# Reading a minibinder's interface with an aminoglycoside nucleotidyltransferase

The starting design is a 75-residue minibinder that lays two helices against an aminoglycoside nucleotidyltransferase from Paracoccaceae. All structures and outcomes here are model predictions, and experiments might show something different.

Target sequence: MRQTMSPEMPDRMAARICTALAQAGVTVWIDGGWGVDALLGRQTRPHGDLDLVVAATDLEPLLARLDEMGFAVIDSPDQRAWNFVLGDDAGHRIDLHVVVFGTGGDGIYGPPENGESYPAAAFAGRGDLAGQQVRCMTAEFQIANRRGYALRDVDLHDIRVLRDVFGI

Starting design: MLTPRERERKQLALKFKIALDLYEIAVRYGDGSGIQQEAARTHRRQAARIIRTARERGHTELADEVLAELRRRLQ

Co-folded model of the target and the binder:
Amino acid sequence: MRQTMSPEMPDRMAARICTALAQAGVTVWIDGGWGVDALLGRQTRPHGDLDLVVAATDLEPLLARLDEMGFAVIDSPDQRAWNFVLGDDAGHRIDLHVVVFGTGGDGIYGPPENGESYPAAAFAGRGDLAGQQVRCMTAEFQIANRRGYALRDVDLHDIRVLRDVFGI
Amino acid sequence: MLTPRERERKQLALKFKIALDLYEIAVRYGDGSGIQQEAARTHRRQAARIIRTARERGHTELADEVLAELRRRLQ
Repeated sequence: MRQTMSPEMPDRMAARICTALAQAGVTVWIDGGWGVDALLGRQTRPHGDLDLVVAATDLEPLLARLDEMGFAVIDSPDQRAWNFVLGDDAGHRIDLHVVVFGTGGDGIYGPPENGESYPAAAFAGRGDLAGQQVRCMTAEFQIANRRGYALRDVDLHDIRVLRDVFGI
Repeated sequence: MLTPRERERKQLALKFKIALDLYEIAVRYGDGSGIQQEAARTHRRQAARIIRTARERGHTELADEVLAELRRRLQ
């Protein structure tokens, strides 16, 4: 087991975060690399952070609960009010995505003029993260979200494992 | 480099800015739905709570600055 200073979000910490938020009555959806592995029910690679999607109306209780766990807002030049990073003193990172749900169930992401949203169907995913039952973005969304840019090796890995397991 | 008090002030300022920016986004999204209106009220309440916390913990200058900013956005 490698004990390095490289950023990492281990499965036990990701599960602790999800459990704590569920116990506080805060609904989140796991996106990103942990979202892929949660859909698969097993860890397939190391992850540098935990990507969470949260409704704007749940942001305050989310921040309060994570503050109790030692997570603070990381000041960054790329930070946006609807997408920012929380971090603790051990170097764990949460990449938080804030949405406002429209009447059709789409998660509006940032200023409306940007035209960015999570489609309503994307919120239907369910998974298992280190024994914790979790909500996550669907396999279809995770693959669709990895298009349109130069893909890293971890993105190609994630697409491959999703296609293999879900037949898509 | 930052003292614990300076770190606390910075966190309150960052969280206030996030809440206020989200409030502005929620009011500018034009569908008028109850969900959008509730999001705006939630962010306004969070901004107000940050102001109270700042004052209670002795960050009086910060509290005054962000209160003035909140009032401008509500008008």

Helix 1 runs from the target's A72, V73 and D75, across its A81, W82, F84 and V98, to its P111 and P112. Helix 2 lies over the target's V100 and the helical stretch bearing A56, T57 and E60. Each round alters the best design so far and is compared with it.

## Round 1: Q11→I

Judged against the starting design, Q11→I greatly diminishes predicted binding. The binder's Q11 rests on the target's A72 and V73 and hydrogen-bonds to the V73 backbone. Isoleucine's side chain cannot make that bond, and the variant has no reliable docked position. The glutamine probably helps fix helix 1 in register, so we keep it.

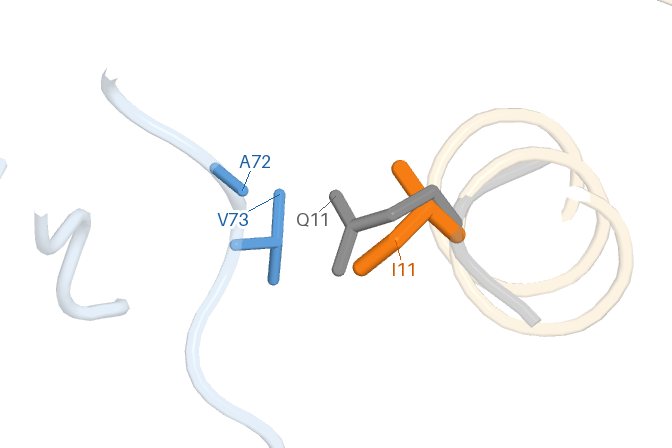
Q11→I overlaid on the earlier pose near the target's A72 and V73, with the old side chain gray, the new one orange and target residues blue. Throughout, dashed lines are the polar contacts of just the one model drawn; some don't hold up in repeat predictions, and the text doesn't count them.

## Round 2: R49→T

The predicted outcome of R49→T for target engagement is essentially no change. Arginine lies against the target's E60 and forms a salt bridge, whereas the short threonine makes no lasting contact. The ion pair seems to contribute little, as is common where water competes for the charges. The starting design stands.

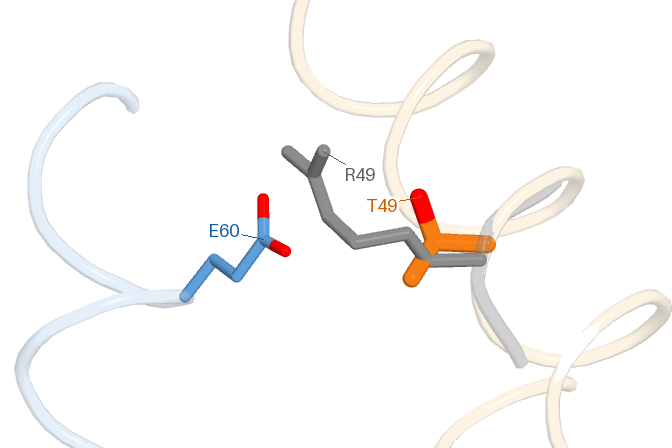
R49→T beside the target's E60.

## Round 3: R28→A

With R28→A, predicted affinity is retained. The arginine has no persistent partner on the target, and alanine only grazes the target's P112. There is apparently little to lose here, and the substitution is not adopted.

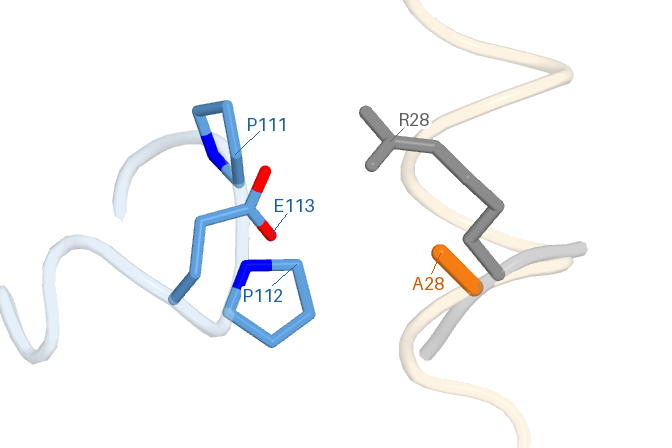
R28→A near the target's P111, P112 and E113.

## Round 4: K10→R

Against the best design so far, K10→R makes no real difference to modelled binding. Lysine both packs against the target's D75 and pairs with its charge. Arginine preserves the salt bridge without the packing, an apparently even exchange, and K10 stays.

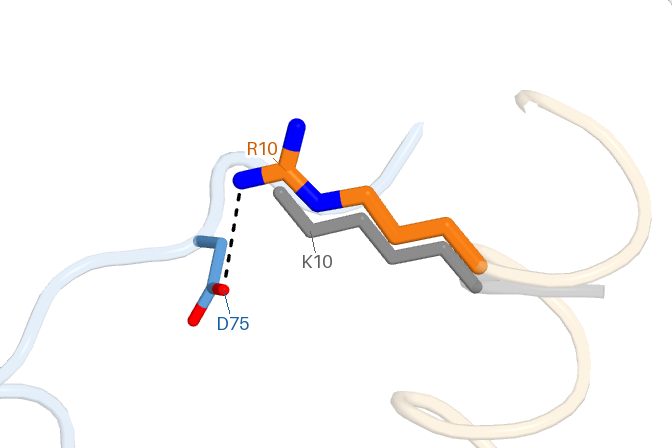
K10→R beside the target's D75.

## Round 5: R49→K

For R49→K, computed engagement comes out about the same. Lysine keeps the salt bridge to the target's E60, though not arginine's close packing. Since threonine is also tolerated, the position looks permissive. We keep R49.

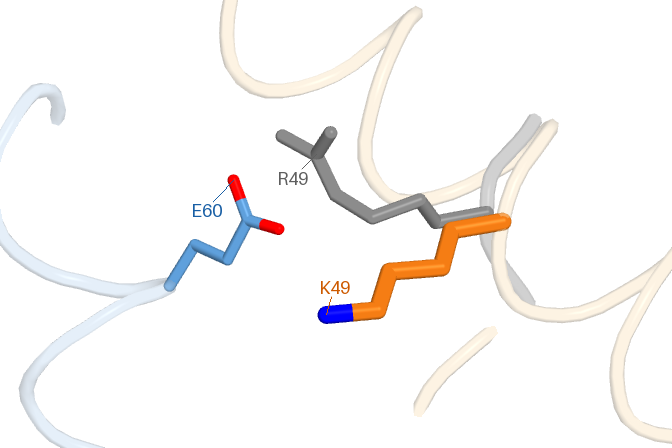
R49→K beside the target's E60.

## Round 6: K10→Q + D31→F

Predicted affinity holds steady with K10→Q + D31→F. Neutral glutamine gives up the salt bridge and packing with the target's D75. In the binder's loop, D31 only brushes the target's G102 and T103, and phenylalanine finds no stable contact. Unless the effects cancel, neither original side chain matters much here. The pair is set aside.

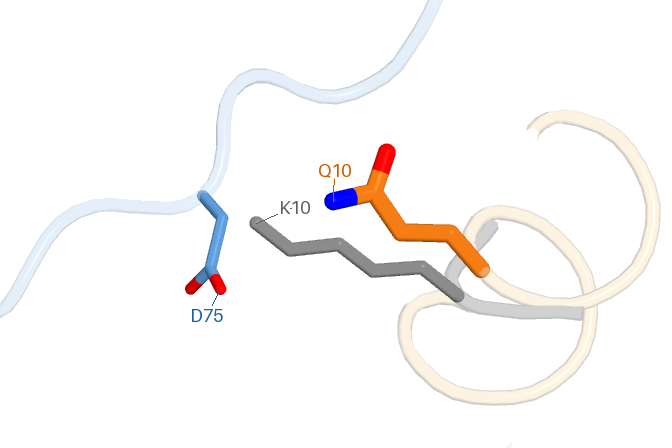
K10→Q beside the target's D75.

## Round 7: Y29→S

Relative to the best design so far, Y29→S leaves predicted binding about level. Tyrosine sits on the target's P112, while serine only skims that proline and the target's I108. The binder's R28 now packs against P112, which may compensate for the missing ring. Y29 remains.

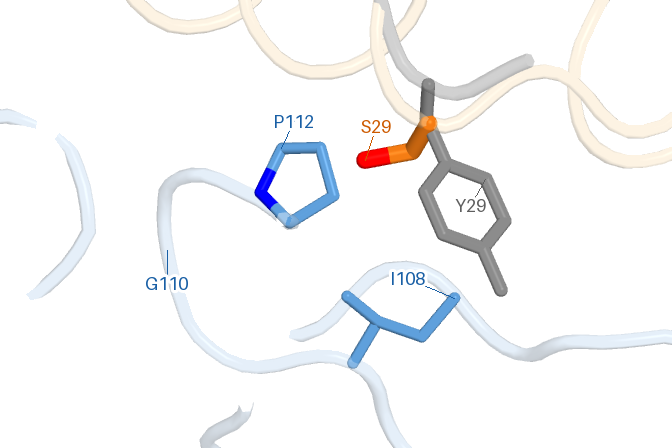
Y29→S near the target's I108, G110 and P112.

## Round 8: E38→R

The modelled result of E38→R is no appreciable change. Glutamate leans on the target's T57, and arginine scarcely reaches it. Tolerance of a charge reversal suggests that this neutral neighbor has little preference. We stay with the starting design.

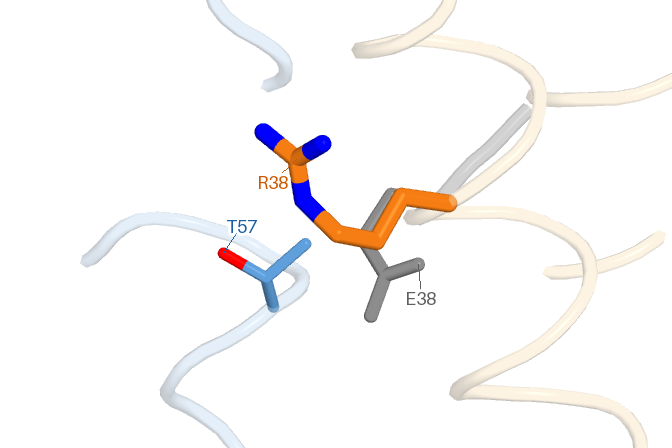
E38→R beside the target's T57.

## Round 9: I35→P

Predicted affinity improves with I35→P. Isoleucine, near the beginning of helix 2, makes only glancing contact with the target's F101 and G102, whereas proline packs against its T103. Proline is often comfortable in a helix's first turn, and its constrained backbone may steady this corner against the target. This becomes the best design so far.

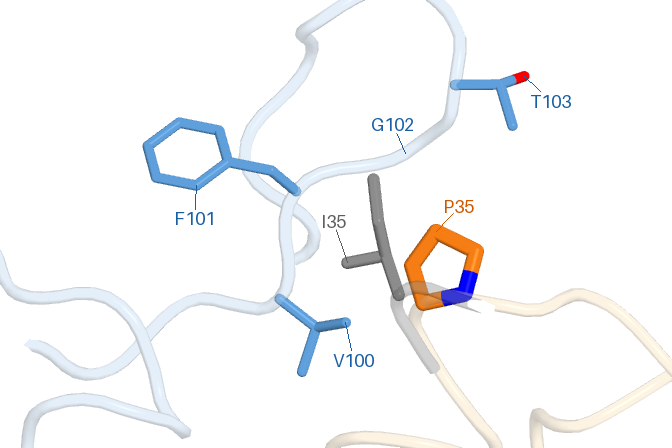
I35→P near the target's V100, F101, G102 and T103.

## Round 10: Q46→F

Compared with the design carrying P35, Q46→F strengthens predicted binding. Glutamine contacts the target's E60, and phenylalanine keeps that contact while extending to the target's L63. A sizeable hydrophobic side chain plausibly suits the leucine and the aliphatic stem of the glutamate. Elsewhere, the binder's Y29 gains packing on the target's P111 and a hydrogen bond to its E113, so the benefit may not be wholly local. F46 is carried forward.

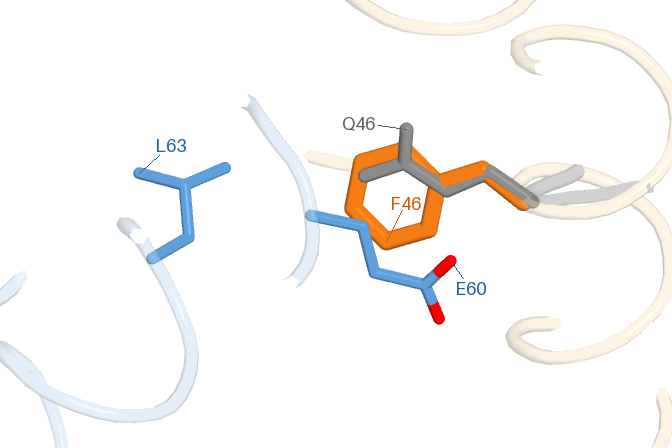
Q46→F beside the target's E60 and L63.

## Round 11: L22→A + F46→V

The computed outcome of L22→A + F46→V is a loss of engagement. The binder's L22 packs on the target's A81 and W82, but alanine retains only a faint touch on A81. Valine at 46 keeps the target's E60 and falls short of its L63, and the binder's H43 also loses the target's A56. Reduced hydrophobic packing is the likely cause, though we cannot apportion it between the substitutions. Both are dropped.

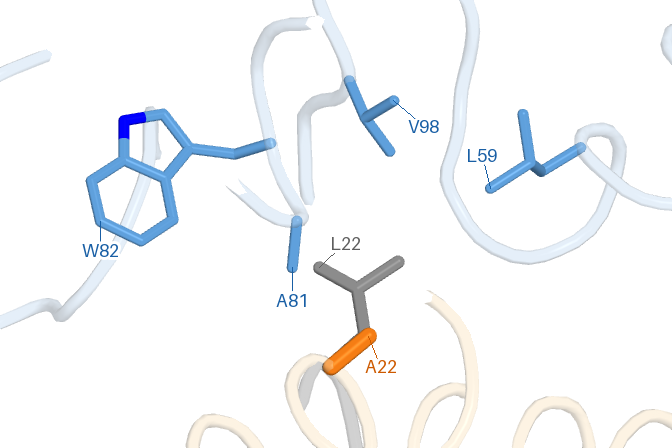
L22→A near the target's L59, A81, W82 and V98.

## Round 12: I18→D

Predicted affinity falls sharply with I18→D. Isoleucine nestles against the target's V73 and F84, and with aspartate there the binder no longer docks convincingly. Burying a carboxylate against nonpolar side chains would strip away its water and offer nothing in return, which probably explains the loss. I18 stays.

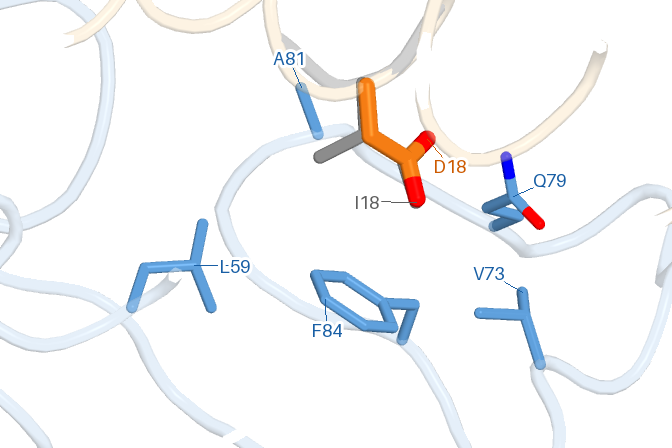
I18→D overlaid on the earlier pose, with the target's L59, V73, Q79, A81 and F84.

## Round 13: I25→V

Set against the best design so far, I25→V leaves modelled binding much as it is. Valine is a carbon shorter but covers the same target residues, W82 and P111. The hydrogen bond from the binder's Y29 to the target's E113 disappears without evident cost, so it is probably dispensable. We retain I25.

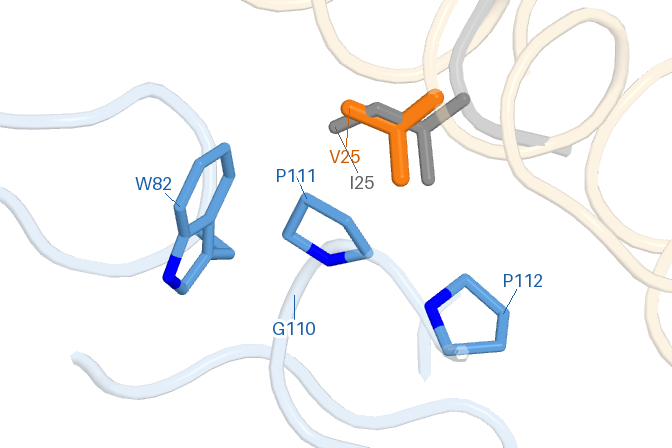
I25→V near the target's W82, G110, P111 and P112.

## Round 14: Q36→T + H43→L

The predicted effect of Q36→T + H43→L on engagement is an improvement. Each position keeps its partner, with T36 on the target's V100 and L43 on its A56. Helix 1 also gains packing, with the binder's D21, L22 and I25 meeting the target's A81, V98 and G110, respectively. A more compact residue at 36 and a nonpolar one at 43 may let the binder settle more snugly, but neither is tested alone. Both are carried forward.

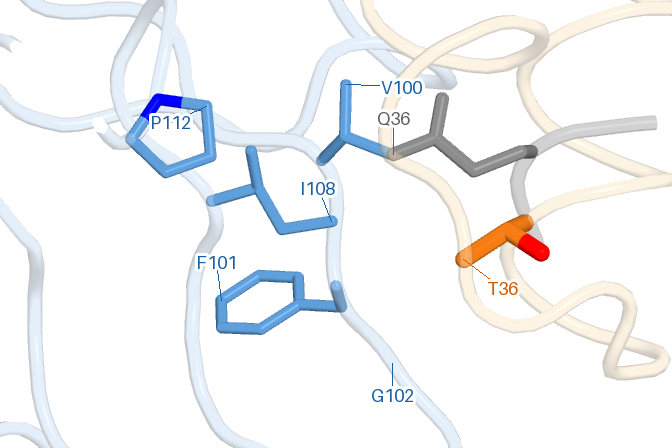
Q36→T near the target's V100, F101, G102, I108 and P112.

## Round 15: D21→F

With D21→F, predicted affinity drops steeply. Aspartate rests on the target's A81, and phenylalanine reaches its W82 as well, but contacts shift along helix 1. The binder's K15 loses the target's V73, and the binder's Y29 leaves the target's P111 and P112 for its G102. The binder's R28 takes up the target's P112 and forms a salt bridge with its E113. The bulky, rigid ring seems to push the helix into a poorer fit despite these new contacts. D21 stays.

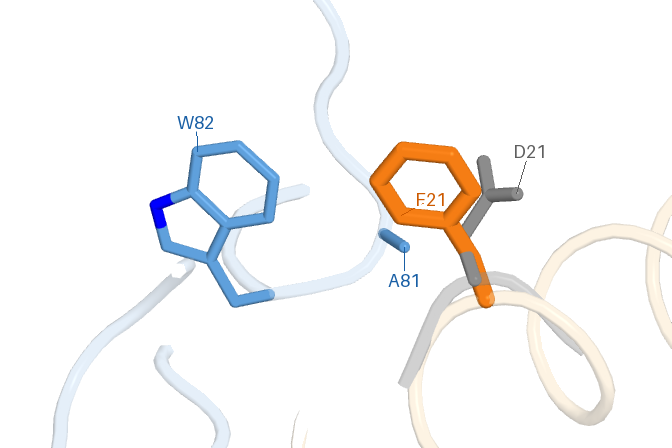
D21→F beside the target's A81 and W82.

## Round 16: D21→M

Measured against the best design so far, D21→M brings no notable change in predicted binding. Methionine packs on the target's A81, just as aspartate does. The position evidently accepts a flexible nonpolar chain, which points to shape as phenylalanine's problem. The substitution is not adopted.

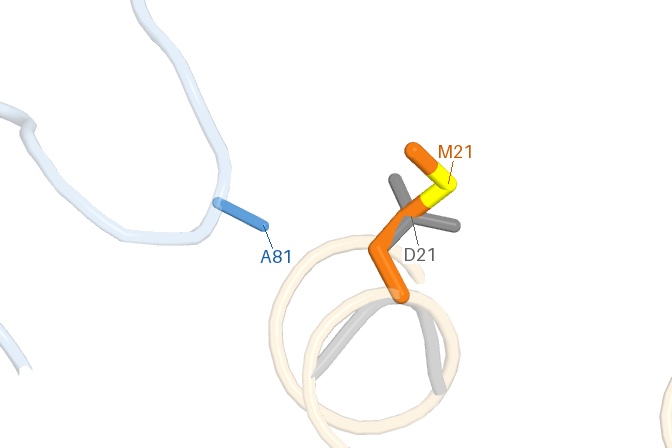
D21→M beside the target's A81.

## Round 17: F46→L

The computed outcome of F46→L is roughly unchanged engagement. Phenylalanine by now spans the target's L59, E60 and L63, while leucine keeps only E60. The contacts alone do not explain this tolerance, and they caution against crediting round 10 simply to the target's L63. F46 is kept.

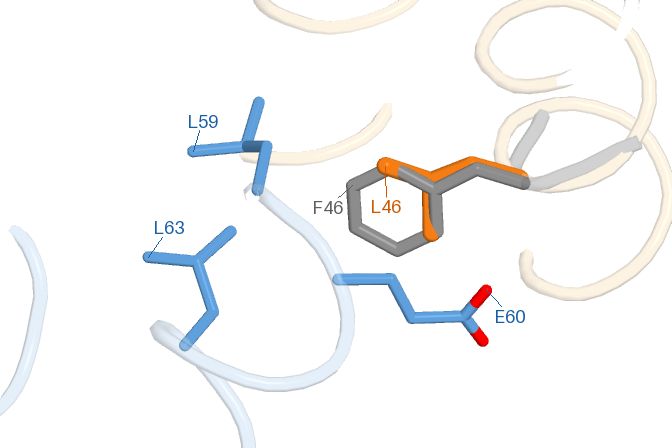
F46→L near the target's L59, E60 and L63.

## The final design

The best design overall is that of round 14, carrying I35→P + Q36→T + H43→L + Q46→F, all in helix 2. Its interface is modelled with confidence, and it is predicted to bind far better than the start.

Final sequence: MLTPRERERKQLALKFKIALDLYEIAVRYGDGSGPTQEAARTLRRFAARIIRTARERGHTELADEVLAELRRRLQ

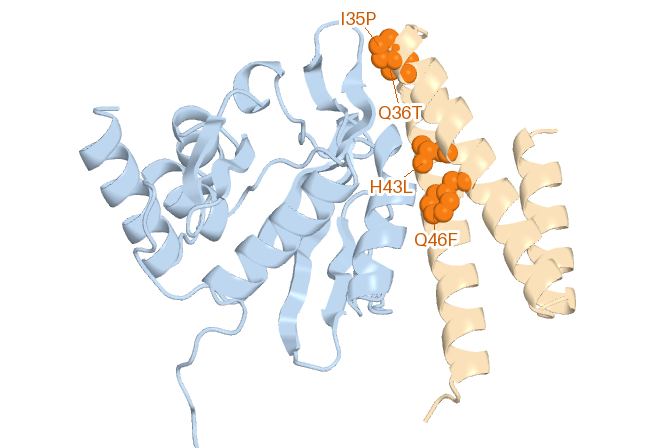
The final complex, with the target pale blue, the binder pale orange and the side chains that differ from the start as orange spheres.

## What this target wants from a binder

On helix 1, the predictions favor glutamine at 11 to hydrogen-bond with the target's V73 backbone, and a hydrophobic side chain at 18 against its F84. Leucine at 22 over the target's A81, W82 and V98 looks worth keeping, though it is only changed in a pair. At 25, either isoleucine or valine covers the target's W82 and P111.

On helix 2, they favor proline at 35 beside the target's G102 and T103, and the combination of threonine at 36 on its V100 with leucine at 43 on its A56. Position 46 prefers a sizeable hydrophobic residue over the target's E60, with phenylalanine and leucine about equal.

Binder positions 10, 28, 29, 31, 38 and 49 tolerate the changes tried, and the salt bridges to the target's D75 and E60 appear optional. The predictions argue against losing the polar side chain at 11, placing a charge at 18, wedging an aromatic ring in at 21, or shrinking 22 and 46 together.